User: A tryptophan on one of the target's helices marks this binding site, with leucines nearby and an acidic loop elsewhere in the patch. The target is a PqqD family protein from Streptomyces, and the design is a 63-residue minibinder.

Target: MAILPNPDVTAVVLEDGCLELHSQQSEKPIRCAPVNTAMWIAMRQNGGHLDAVADLLADLWDVDPGRVRSDLDLWVNELGNAGLVHDAP

Starting binder: SEIRRLVTVLIFSLEKALKNGEDSEEVKQAMRQFIKGFKESGEPEFDEYVDDLEEVLEKYFNQ

Predicted complex (target, then binder):
Amino acid sequence: MAILPNPDVTAVVLEDGCLELHSQQSEKPIRCAPVNTAMWIAMRQNGGHLDAVADLLADLWDVDPGRVRSDLDLWVNELGNAGLVHDAP
Amino acid sequence: SEIRRLVTVLIFSLEKALKNGEDSEEVKQAMRQFIKGFKESGEPEFDEYVDDLEEVLEKYFNQ
């Protein structure tokens, strides 16, 4: 399963490390915590493959990969509901 | 902290891209934006990472 940004989405990393995602579908950007910025960067570098992202982040942060995957799934679902990402076959 | 976790991922991503010869312009731009804003913010947490961030800027963004 690969999670990719929708074509009109732009991402900006803010000075406090937060991520700001903007889409023409929404008038207001979605602002995410710095941990979500890290998730976004890892997703973009790993083709949006959430299993790989979760394993990488868990290793880098020395935490349980199941916990990371659960947090990642919750956040990705929120982005999908906001029209910012889609599931690619 | 979330900032520490973010910095760790940024450094790893840039080092991986350089080791593999990959074009990581999106990651470089995100790193550049973050470091600039973090430095200008005056956040005391920046002092904890200044040496690491300066090393990354020199190694990965110099010509």

How do they meet?

Model: The binder's first helix lies against target Trp61, Leu60, Ile41, Ala38 and Pro34. Its second reaches target Arg44, Gln45 and Val13, near the loop carrying Glu15 and Asp16. All structures and outcomes here are computed rather than measured, so experiments might disagree. Each variant is made from, and compared with, the best design so far, the incumbent.

User: What would you expect Arg5Leu with Val27Gln to do to binding?

Model: Probably weaken it greatly, by the prediction. In the first helix, binder Arg5 rests on target Trp61 and hydrogen-bonds to it through the backbone, while Val27 in the second meets target Gln45. The variant has no reliable pose, and neither replacement can be blamed alone.

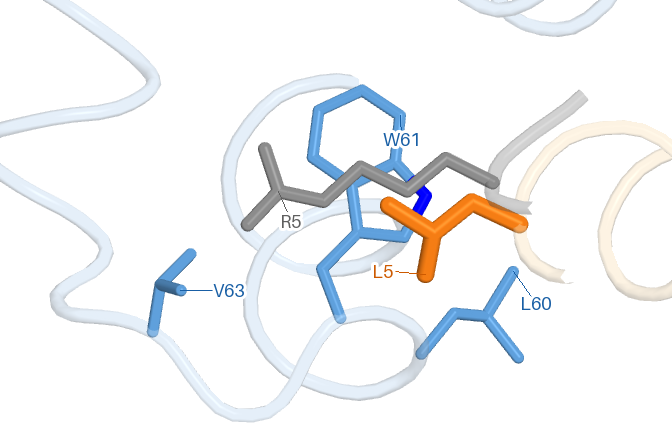
Arg5Leu near target Leu60, Trp61 and Val63, with the old side chain gray, the new orange and target residues blue. Only one of the repeated predictions is pictured each time, with dashes for its possible hydrogen bonds; only those that persist from model to model count as bonds in the text.

User: Predict how Arg5Gln with Glu26Lys affects complex formation.

Model: It is predicted to be about unchanged, so the incumbent stays. Gln5 preserves the contacts with target Trp61. Lys26, in the second helix, gives up the salt bridge to target Arg44, suggesting that this pairing is dispensable here.

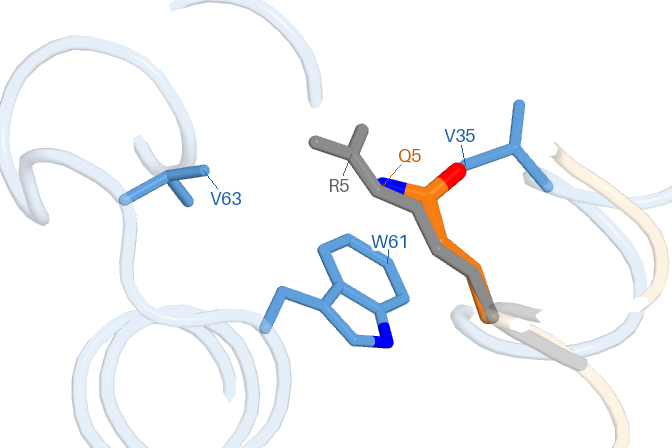
Arg5Gln beside target Val35, Trp61 and Val63.

User: Is complex formation favoured or disfavoured by Ala30Ile with Gly37Arg?

Model: Neither, as modelled. On the second helix, Ile30 reaches target Ile41 as well as Val13, and Arg37 lies against target Glu15. Binder Lys16 gains a hydrogen bond to target Asn46, but binder Glu2 lets go of target Val35, so gains and losses may cancel.

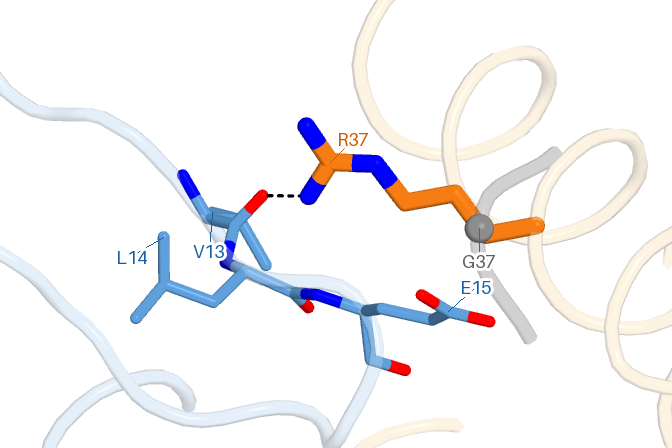
Gly37Arg beside target Val13, Leu14 and Glu15.

User: Is the Arg5Met variant a stronger binder than the incumbent?

Model: Yes, it is predicted to be stronger and becomes the incumbent. Met5 keeps the packing and backbone hydrogen bond with target Trp61, and binder Val9 now touches target Leu57. A flexible, uncharged chain may suit the indole ring, though the contacts at position 5 itself show no difference.

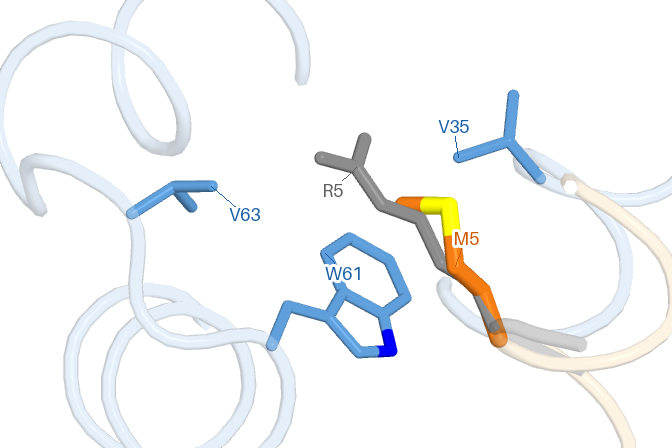
Arg5Met beside target Val35, Trp61 and Val63.

User: Is Gly37Tyr a favourable change for binding?

Model: No, it is computed to be unfavourable. Glycine only grazes target Glu15, whereas tyrosine lies against Glu15 and Asp16. However, the hydrogen bond to target Val35 and packing against target Leu57 and Arg44 disappear, so the rigid ring may shift the whole binder.

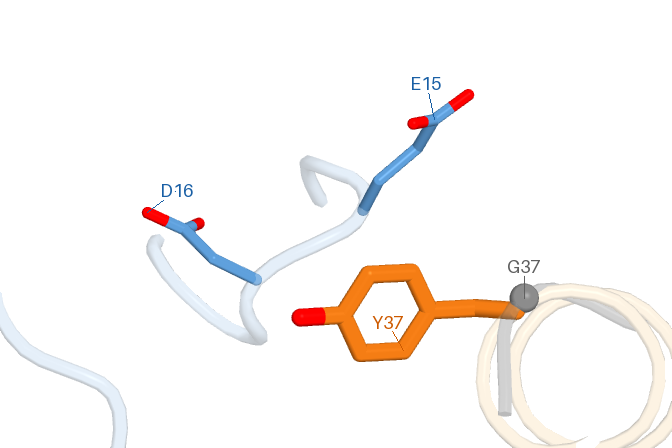
Gly37Tyr near target Glu15 and Asp16, with the old binder laid onto the new pose.

User: Would Glu2Gln with Val27Ile be worth keeping?

Model: Not especially; predicted binding barely changes. At the start of the first helix, Gln2 touches target Pro34 and Val35 and bonds to the Val35 backbone, just as glutamate does. Ile27 trades target Gln45 for Ile41, a more hydrophobic partner, without evident benefit.

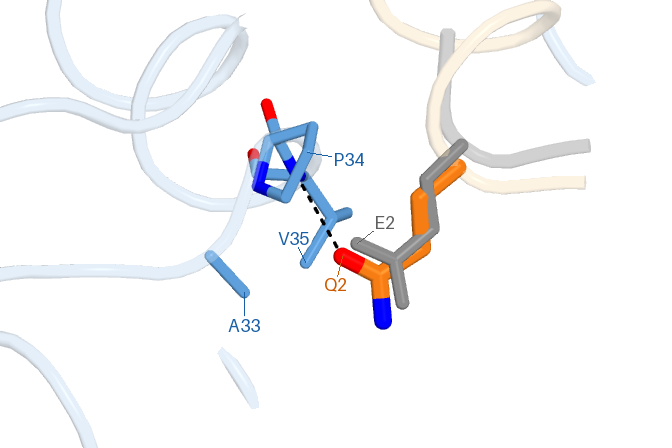
Glu2Gln beside target Ala33, Pro34 and Val35.

User: What should Gly37Ser with Phe38Asp do to binding strength?

Model: They are expected to weaken it. Ser37 meets target Glu15, but Asp38 loses the ring's packing against target Glu15 and Asp16. Packing against target Arg44, Gln45 and Val13 also suffers. The acidic loop plausibly repels the new carboxylate, although that replacement is not isolated.

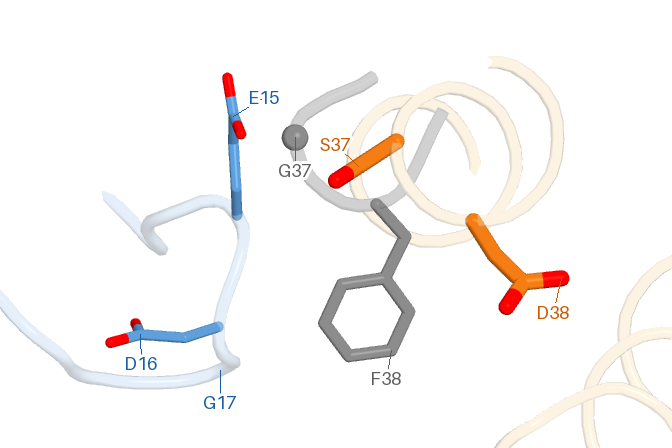
Phe38Asp and Gly37Ser near target Glu15, Asp16 and Gly17.

User: Predict the effect of Met5Leu with Phe12Val on complex formation.

Model: It is predicted to be strongly disfavoured. In the incumbent's first helix, Met5 sits on target Trp61 and Phe12 covers target Leu56 and Leu60; the variant cannot be placed with confidence. Valine may be too short, or branched leucine may fit poorly. Both variants containing Leu5 fare badly, but each carries another replacement.

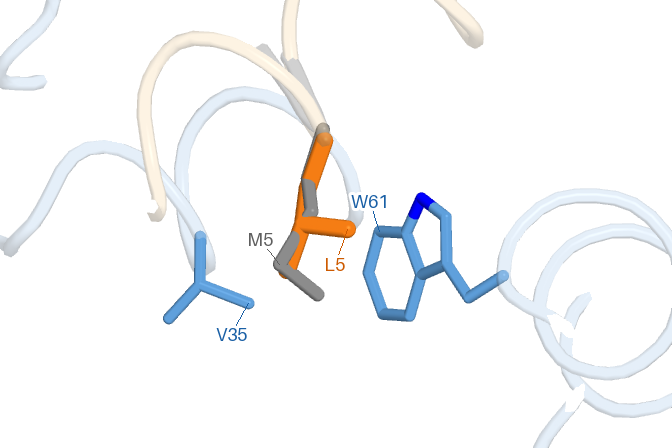
Met5Leu beside target Val35 and Trp61.

User: Does the variant with Lys16Arg and Phe34Leu bind more strongly than the incumbent?

Model: Yes, far more strongly in the prediction, and both replacements join Met5 in the new incumbent. In the first helix, Lys16 only brushes target Gln45 and Asn46, whereas Arg16 hydrogen-bonds to Asn46. In the second, Leu34 exchanges phenylalanine's packing against target Val13 and Gly17 for light contact along Leu14 to Gly17. Binder Glu26 also reaches target Ile41. The guanidinium's hydrogen bonding, an easier fit for the smaller leucine, or both could be responsible.

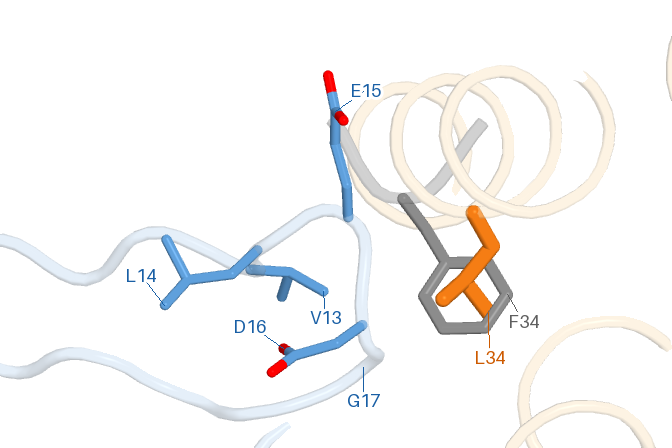
Phe34Leu beside target Val13 through Gly17.

User: Is Gln33Ser favourable for binding?

Model: It is predicted to be neutral. Gln33, in the second helix, touches target Val13 and bonds to its backbone. Serine loses the packing but bonds to the backbones of target Val13 and Glu15, apparently an even trade.

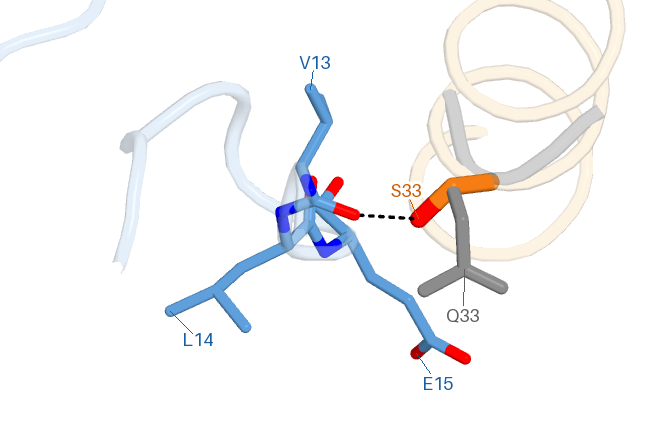
Gln33Ser beside target Val13, Leu14 and Glu15.

User: Would Glu2Gln alone be worth adopting?

Model: Not especially; modelled binding hardly moves. The amide retains the acid's contacts with target Pro34 and Val35, including the backbone hydrogen bond, so the charge seems unnecessary.

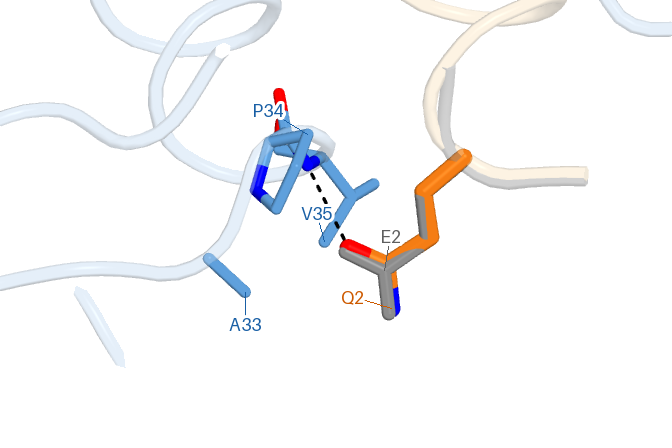
Glu2Gln near target Ala33, Pro34 and Val35.

User: What do you expect from Leu10Trp?

Model: Much weaker predicted binding. Leu10, in the first helix, rests against target Ile41, and with tryptophan no dependable pose emerges. The indole is probably too bulky for that space.

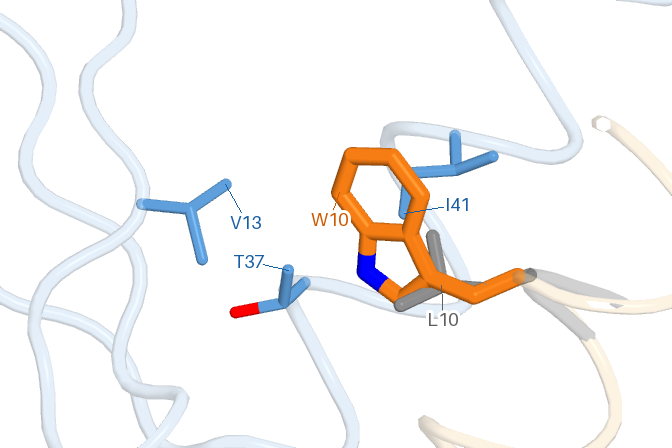
Leu10Trp near target Val13, Thr37 and Ile41.

User: Predict what Thr8Ile does to complex formation.

Model: It is predicted to leave it essentially unaffected. Either side chain touches target Leu60 from the first helix, so a more hydrophobic residue appears to add little.

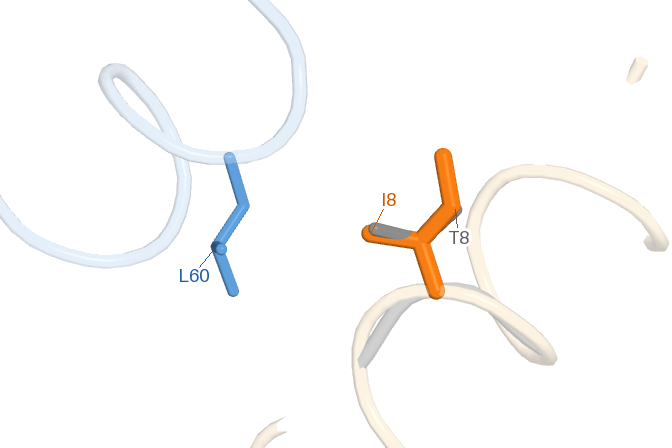
Thr8Ile beside target Leu60.

User: Does Ala30Val favour or disfavour the complex?

Model: Neither, as computed. Valine keeps alanine's contact with target Val13. Binder Glu26 loses its packing against target Ile41 and Arg44, while binder Gln33 swaps its hydrogen bond to target Val13 for contact with Glu15. The extra bulk seems merely to redistribute contacts.

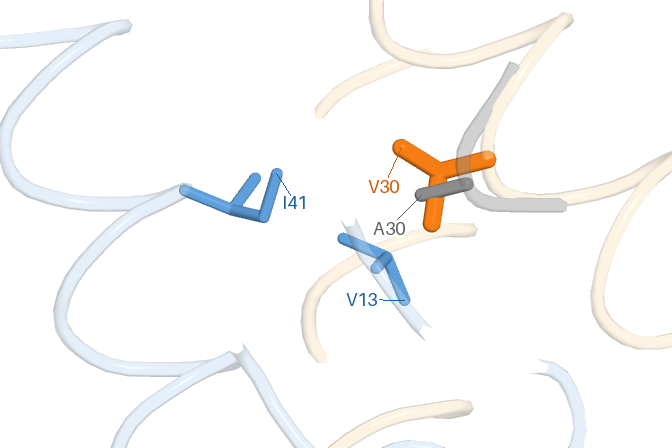
Ala30Val near target Val13 and Ile41.

User: Is the variant with Gln33Ser and Glu40Lys a stronger binder?

Model: No, it is predicted to be equivalent. Ser33 again bonds to the target backbone at Val13 and Glu15. Further along the second helix, Lys40 turns a like-charge approach to target Glu15 into a salt bridge. That looks attractive, but water may screen such a pair and limit its value.

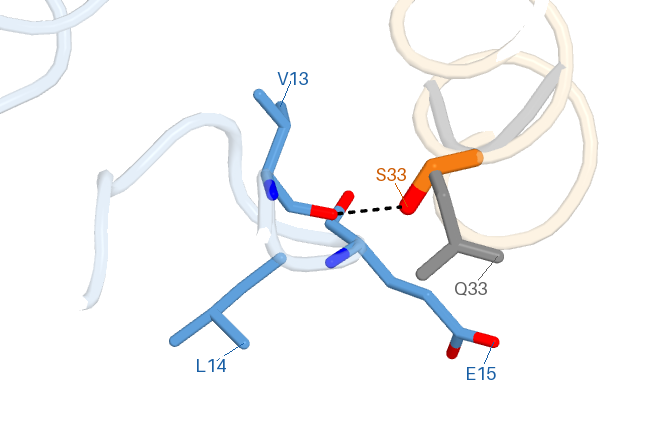
Gln33Ser near target Val13, Leu14 and Glu15.

User: Is Met5Lys with Glu48Pro a favourable change?

Model: It is neutral in the prediction. Lysine, long and unbranched like methionine, keeps the packing and backbone hydrogen bond with target Trp61. Position 48, in the third helix, makes no lasting contact either way.

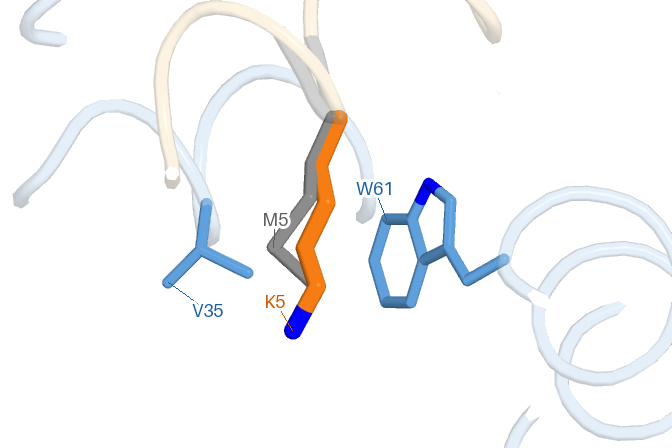
Met5Lys beside target Val35 and Trp61.

User: Would Leu34Ala be worth keeping?

Model: No, predicted binding declines. Leucine skims target Leu14 to Gly17, while alanine only grazes target Val13. Binder Val9 gains contact with target Ile41, but binder Glu26, Ala30 and Lys36 lose packing against target Ile41, Val13 and Glu15, respectively. Leucine may help seat the second helix despite its light touch.

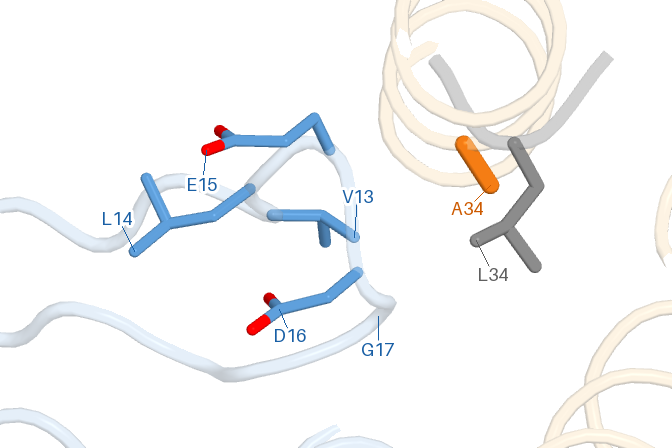
Leu34Ala beside target Val13 through Gly17.

User: Which design is best overall?

Model: The one carrying Arg5Met, Lys16Arg and Phe34Leu. It is predicted to bind far better than the start, with a confidently modelled interface.

Final binder: SEIRMLVTVLIFSLERALKNGEDSEEVKQAMRQLIKGFKESGEPEFDEYVDDLEEVLEKYFNQ

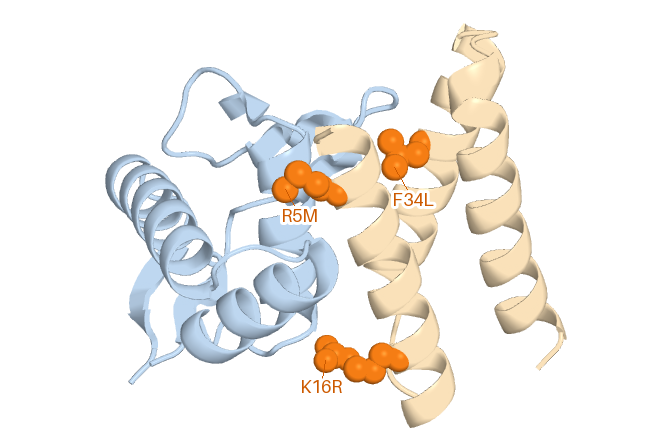
The final complex, with the target pale blue, the binder pale orange and the side chains that differ from the start as orange spheres.

User: What does this target want from a binder?

Model: The predictions favour a largely hydrophobic face on the first helix: Met5 against target Trp61, Leu6 and Val9 around target Ala38, Leu10 on target Ile41, and Phe12 over target Leu56 and Leu60. Position 5 seems to suit a long, unbranched chain. They also favour Arg16, bonding to target Asn46, together with a medium-sized Leu34 beside the acidic loop, though the credit belongs to the pair.

Binder positions 2, 8, 30 and 33 tolerate the alternatives tried, and variants that remove a salt bridge at 26 or add one at 40 change little.

The predictions argue against tryptophan at 10, tyrosine at 37 and alanine at 34. Leu5, Val12, Gln27, Ser37 and Asp38 are suspect, but only from paired replacements. Overall, they appear to favour side chains that let both helices sit well, since an extra local contact can come with losses elsewhere.